Mutating a minibinder against thioredoxin-disulfide reductase

The binder covers a surface of loops and helices on thioredoxin-disulfide reductase from an unclassified Candidatus Bathyarchaeota organism, where exposed phenylalanines, prolines and leucines lie among charged residues. It is 64 residues long and meets this surface with its second and third helices. However plausible they look, all structures and binding effects here are computed rather than measured.

Target sequence: MASDPYDVIVIGGGPAGLTSAIYTARANLKTLVLTGQFPGGQIAFTFHVDNYPGFPETITGPELSGRMRKQAERFDAEFLEEEATAVDFSPTPLKVNVGDTEYEARAVIVATGSLNKKLGLESEDRLMGRGVFVCATCDALLYEGKKVVVVGGGDSAVQEALDLAKFAREVVVVHRQDKLTACMCLKQRASENERIRFLWNTVVQDILGESRVEGVRLKNSETGKEWTMESDGVLLAIGWVPNTSLFRGQLDMDENGYIVSPSGVETSVKGVFVAGDLNDTKYRQLVTACGSGCMAALEAERYLDVLKSG

Starting binder: MSPALRAMTPKGRRRVYRKAFLEMEADRYREELQIEARRGMITKEQGKEKLAKFIYFFKDEYNL

Predicted complex (target, then binder):
Amino acid sequence: MASDPYDVIVIGGGPAGLTSAIYTARANLKTLVLTGQFPGGQIAFTFHVDNYPGFPETITGPELSGRMRKQAERFDAEFLEEEATAVDFSPTPLKVNVGDTEYEARAVIVATGSLNKKLGLESEDRLMGRGVFVCATCDALLYEGKKVVVVGGGDSAVQEALDLAKFAREVVVVHRQDKLTACMCLKQRASENERIRFLWNTVVQDILGESRVEGVRLKNSETGKEWTMESDGVLLAIGWVPNTSLFRGQLDMDENGYIVSPSGVETSVKGVFVAGDLNDTKYRQLVTACGSGCMAALEAERYLDVLKSG
Amino acid sequence: MSPALRAMTPKGRRRVYRKAFLEMEADRYREELQIEARRGMITKEQGKEKLAKFIYFFKDEYNL
């Protein structure tokens, strides 16, 4: 089971991680990618990818993800469909565990992405993909002529509501506070849209339906009044959390769990780099994740070149 | 986790989850494609081809 240290371990198998692996493997660096349960990450679940350059025809997410993986494998990148369970970045070489198995690397690229913030309801998980969704433009056609609830009140929630309103019959924005936290431009556009309605000081207590979303149970947080409302879908837009808990105590993080990276690539630990949605609070696009992965790989290569020279 | 799932190896559990997820995604995509076909955006045959392609690459990616 023991092997020589890797030059680079990439933690995360989404677009940023896959791109990093292509670049490190092409540089003849011994590369291991820990992809977790679903190689490709979020794009592997996408029906249509229309916004990645080079594909004038729609490509499916699984196909695109598979092409990126095969590209990395062409240059001998190794893949392990397991989750990293612990890291120790204090020694050299750096240590990454998968359960009881310890892997060593001279450099690590952290590309674990971010997660949609959850309401924490059993029905949320049960009905995910069956009317509970997180991307308006991804699923918009399924909700044409339908009534949809959007949960949230920030920039993303309002933008998702505006995108849905182009297709849905009615969009009801449910927000726990008495006003939106979104910027004024988005607030104005939403208030002017006849298909968008707001329920203030209201939380979703439950999502209703057996095999698909049929409605929501709501509660006004100020009065305590509860009621149900029919809905064909529930879009969750209450924010994102970086997938960084593994690195707590190992890398400097801000109060929201984002890895501190002033350069956008380097971390508080030499030889550990970050890529993708972990440190992108603004763009969060497939192509920017790939670009970030490329930059992390190039910096890791430079770091390793310096080690050999020094 | 159900007793049946708990008795499986990690690889076996992963396969079960992936099959269930594929069924859900395929159902959603089929519905979308049926809507597109009814609206004349694609033919029924094109819809079948698109769904088959998605399922093929999903299975290839996850060893199903």

Each design mutates the best design so far and is compared with it.

1. K53H is predicted to do little to binding. Lys53, on binder helix 3, forms a salt bridge with target Glu63, and histidine substitutes a hydrogen bond, which seems to serve about as well. The starting design stays.

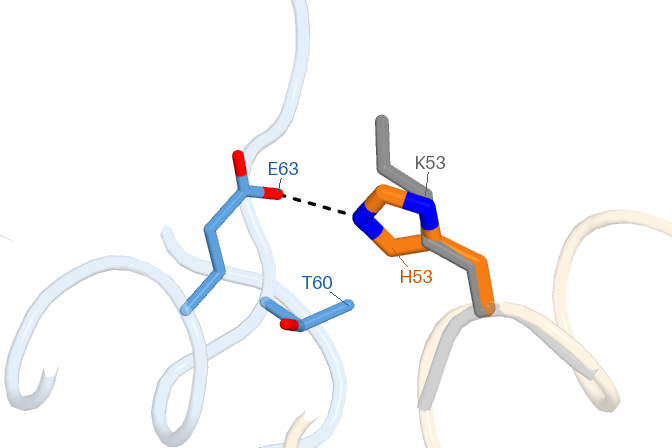
K53H beside target Thr60 and Glu63, with the old side chain gray, the new one orange and target residues blue. The close-ups each come from a single predicted structure, whose polar contacts are dashed; the text counts only contacts that most of the models share.

2. The R14S form is expected to perform worse than the best design so far. Arg14, on binder helix 2, rests against target Gln37 and pairs with Glu82. The mutant cannot be placed reliably, but short, uncharged serine probably supplies neither interaction.

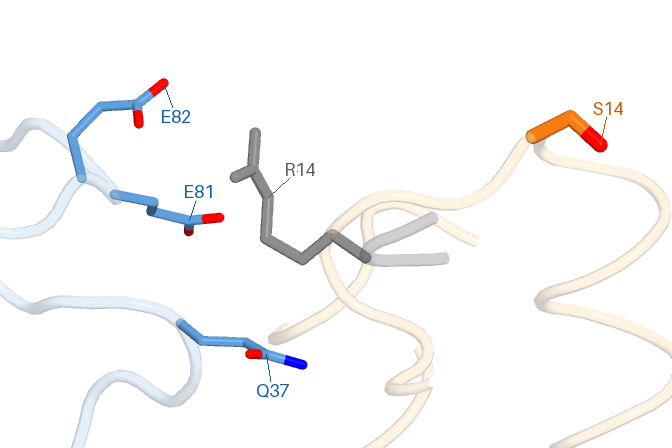
R14S, laid onto the earlier design's pose, near target Gln37, Glu81 and Glu82.

3. Under Y62W, the modelled interface becomes weaker. Tyr62, on binder helix 3, nestles among target Phe38, Pro39, Ala44 and Phe45 and hydrogen-bonds to the Pro39 backbone. Tryptophan is bulkier and lacks the hydroxyl, so it may fit poorly, though its position is uncertain.

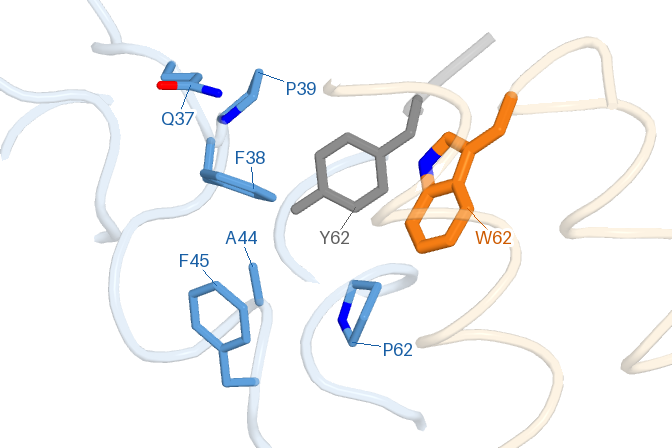
Y62W with target Phe38, Pro39, Ala44 and Phe45.

4. For M24W with E32G, the predicted effect on binding is unfavorable. On binder helix 2, Met24 lies against target Gly129 and Arg130, while Glu32 hydrogen-bonds to target His48 and touches Leu141. No dependable pose emerges. Tryptophan might crowd the loop and glycine might loosen the helix, but their effects cannot be separated.

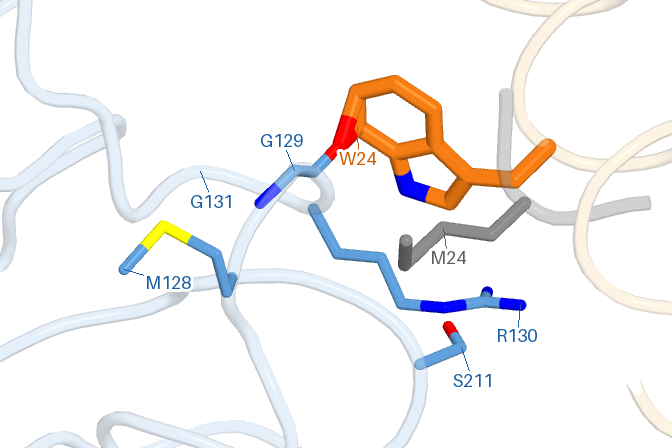
M24W near target Met128, Gly129 and Arg130.

5. E61L is predicted to enhance binding greatly. Glu61, on binder helix 3, only grazes the target around Pro39, Ser65 and Glu81, whereas leucine settles against Ser65. A nonpolar side chain probably costs less to shield from water here than a carboxylate does. The mutation is carried forward.

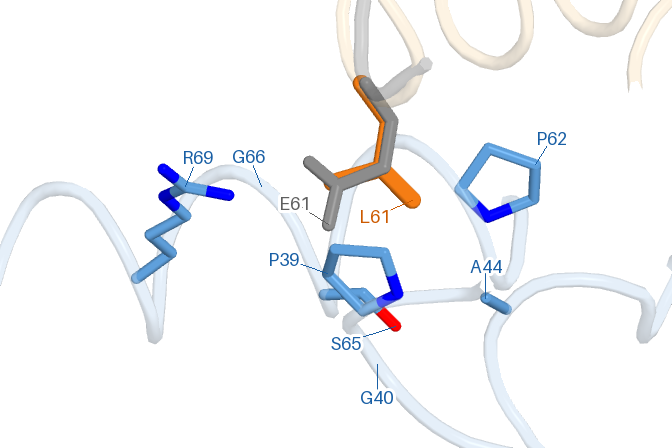
E61L among target Pro39, Pro62, Ser65 and Arg69.

6. The form with R18K and D60P is computed to perform far worse than the best design so far. Binder Arg18 hydrogen-bonds to the target's Gln37 backbone, leans on Phe38 and pairs with Glu81, and binder Asp60 pairs with target Lys70. The mutant's placement is unresolved. Lysine may not reproduce arginine's network, while proline removes a charge and may distort helix 3.

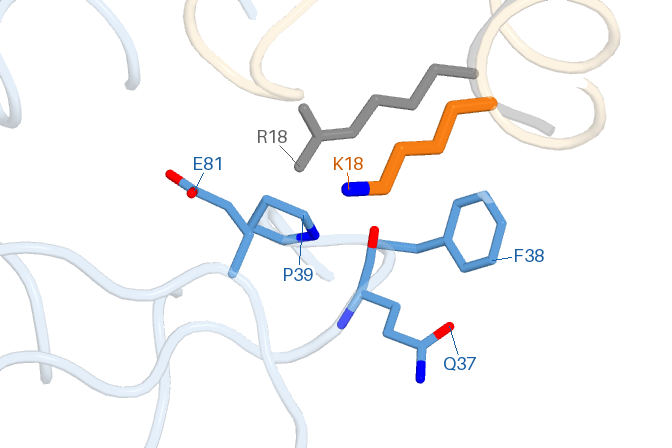
R18K with target Gln37, Phe38 and Glu81.

7. Under D27E and Y29L, the interface is expected to weaken. The salt bridge from binder Asp27 to target Arg130 fades to a glancing contact. Binder Tyr29 covers target Phe47 and His48, but leucine reaches only Phe47. Neighboring contacts shift too, bringing binder Glu32 near the like-charged target Asp139. Either mutation could be responsible.

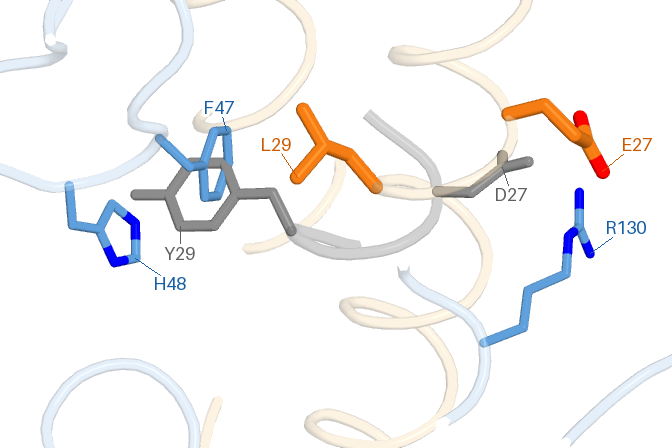
Y29L and D27E with target Phe47, His48 and Arg130.

8. For M24I with F57H, the computed effect is neutral. Binder Ile24 keeps methionine's contacts with target Gly129 and Arg130. Binder His57, like phenylalanine, lies on target Pro62 and Glu63, and it adds a hydrogen bond to the latter. The preserved packing may explain the tie, and neither mutation is kept.

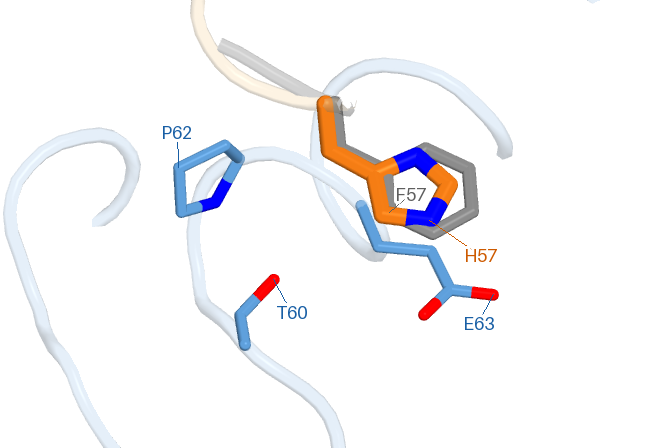
F57H beside target Thr60, Pro62 and Glu63.

9. F21A is predicted to enhance binding. On binder helix 2, alanine still touches target Phe38 and Phe45, as the ring did. Binder Arg14, Tyr17 and Glu25 gain contacts with target Glu81, Gln37 and Phe45, respectively, although binder Tyr62 loses Phe45. Less bulk may let the helix seat more comfortably. F21A joins E61L.

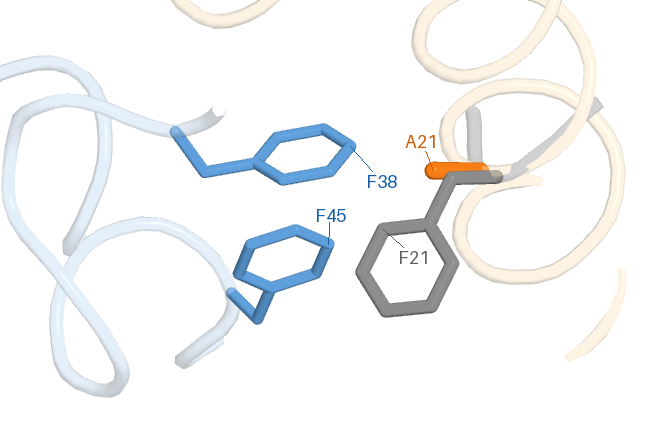
F21A facing target Phe38 and Phe45.

10. The L61F form is expected to perform on a par with the best design so far. Binder Leu61 touches target Ser65, and phenylalanine extends this to Pro39, Gly40, Ala44, Gly66 and Arg69. The contacts do not explain why wider coverage brings no gain. Leucine stays.

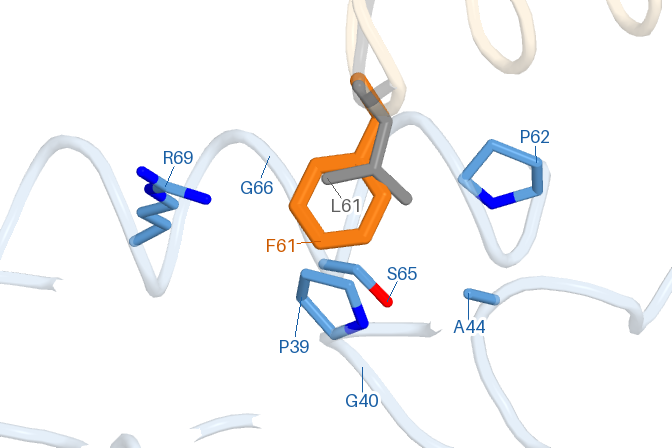
L61F among target Pro39, Ala44, Ser65 and Arg69.

11. Under E32L and K53R, the modelled interface becomes stronger. In the best design so far, binder Glu32 and Lys53 only brush the target. Leu32 now sits against target Phe47 and Leu141, a natural match for that nonpolar patch, and binder Arg53 forms a salt bridge with target Glu63. Either or both may help, and both are carried forward.

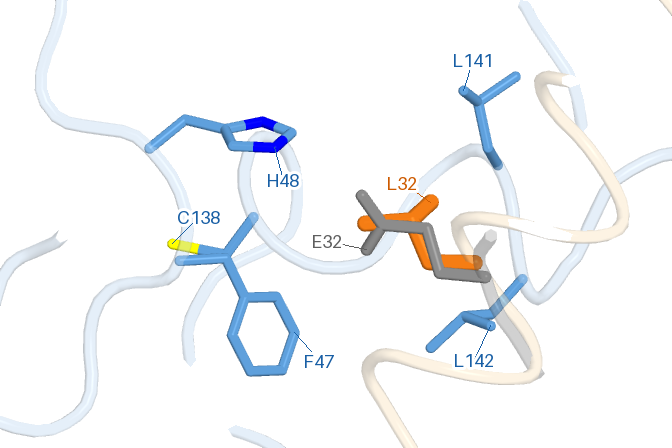
E32L with target Phe47, His48, Leu141 and Leu142.

12. For F54W, the prediction is strongly unfavorable. Phe54, on binder helix 3, fits against target Phe47, Thr60 and Pro62. The mutant yields no trustworthy pose, so it is only an inference that this niche is too tight for the larger ring.

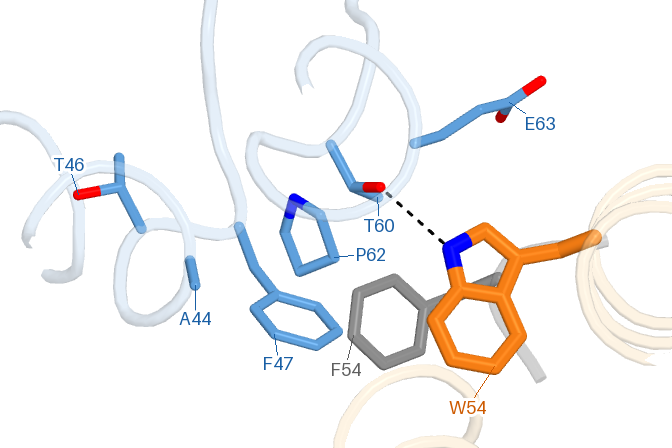
F54W near target Phe47, Thr60 and Pro62.

13. Y62R is predicted to reduce binding sharply. Like binder Tyr62, arginine touches target Phe38 and Pro39. It also reaches Phe45, but the backbone hydrogen bond moves from Pro39 to Ala44, and binder Leu61 loses target Ser65. Trading an aromatic ring for a charge is probably costly in such nonpolar surroundings.

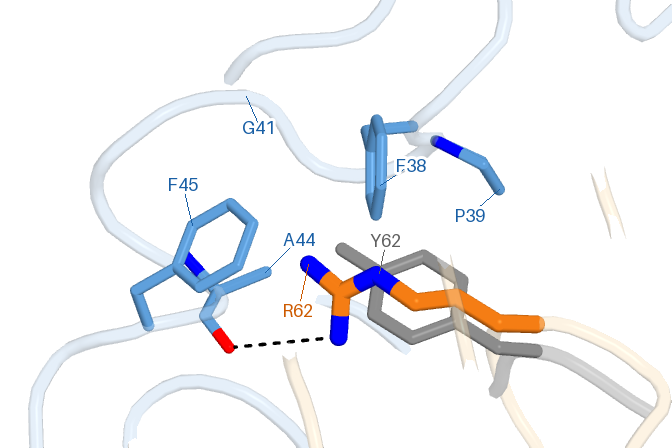
Y62R with target Phe38, Pro39, Ala44 and Phe45.

14. The form with E25D and Y29A is computed to perform far worse than the best design so far. Binder Asp25 keeps glutamate's contact with target Phe45. Binder Ala29 still touches target Phe47 but gives up tyrosine's packing and hydrogen bond with His48, and binder Leu32 slips off Phe47. Losing the tyrosine is a plausible cause, though no design isolates it.

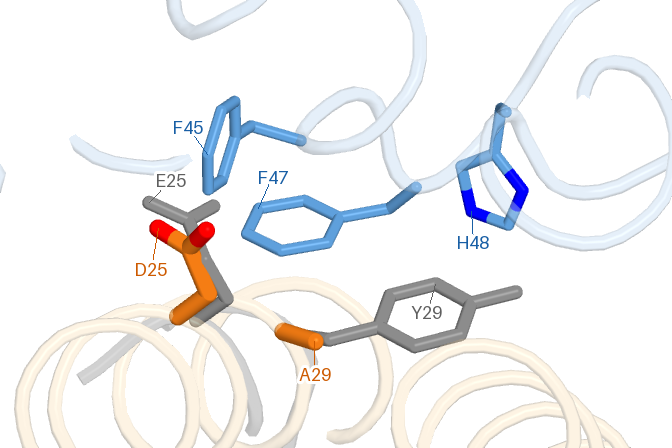
Y29A and E25D with target Phe45, Phe47 and His48.

15. Under R28N and I35L, the interface is expected to become neither stronger nor weaker. Binder Asn28 stays on target Phe47 and exchanges arginine's salt bridge with Asp139 for a hydrogen bond to the Gly129 backbone, which may compensate. Binder Leu35 covers target Leu141 and Leu142 as isoleucine does. Neither mutation is kept.

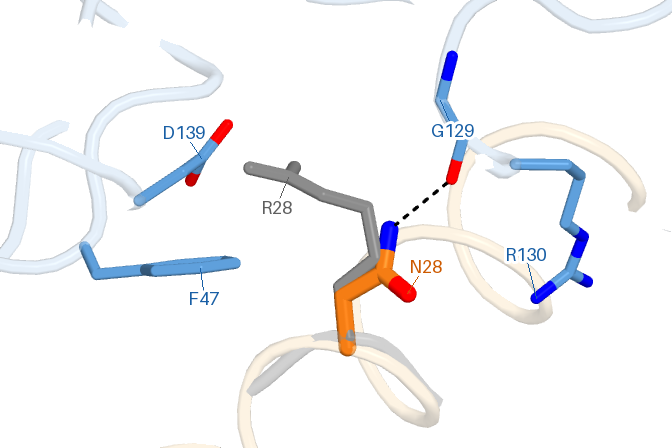
R28N near target Phe47, Gly129 and Asp139.

16. For F57D, the predicted effect is neutral. Binder Phe57 lies on target Pro62 and Glu63. Aspartate leaves Pro62 and puts a like charge beside Glu63, but a new hydrogen bond to target Thr60 may offset this. Phenylalanine stays.

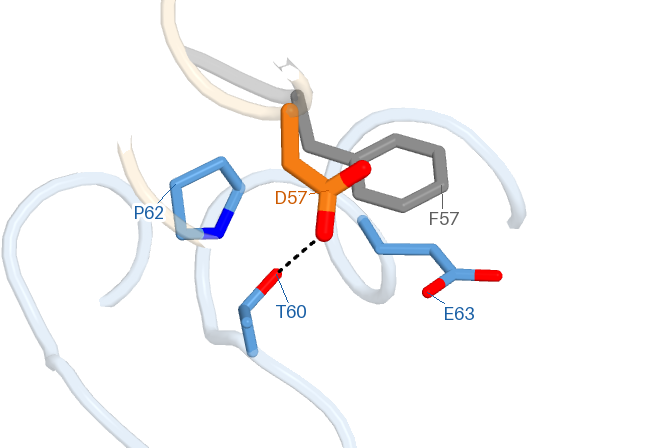
F57D beside target Thr60, Pro62 and Glu63.

The best design overall carries F21A, E32L, K53R and E61L. Its interface is modelled with confidence, and it is predicted to bind far better than the starting binder.

Final binder: MSPALRAMTPKGRRRVYRKAALEMEADRYRELLQIEARRGMITKEQGKEKLARFIYFFKDLYNL

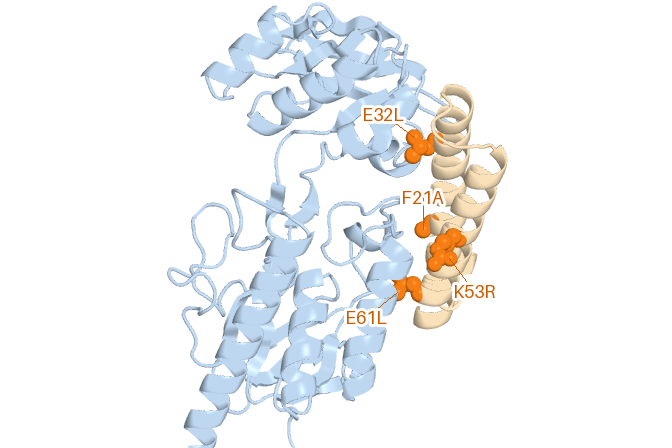
The final complex, with the target pale blue, the binder pale orange and side chains that differ from the start as orange spheres.

The predictions favor a binder with closely fitted nonpolar and aromatic side chains. On helix 3, they prefer leucine or phenylalanine at position 61 against target Ser65, phenylalanine at 54 against target Phe47 and Pro62, and tyrosine at 62 against target Phe38 and Pro39. On helix 2, they prefer a small alanine at 21 and an arginine at 14 to pair with target Glu82. Paired mutations give less direct support for binder Arg18, Tyr29, Leu32 and Arg53. Position 57 appears tolerant, as do 24, 28 and 35 for isoleucine, asparagine and leucine, respectively.

The predictions argue against tryptophan at binder positions 54 and 62, glutamate at 61, arginine at 62 and serine at 14. Proline or glycine within the contacting helices also looks risky, although each appears only alongside another mutation.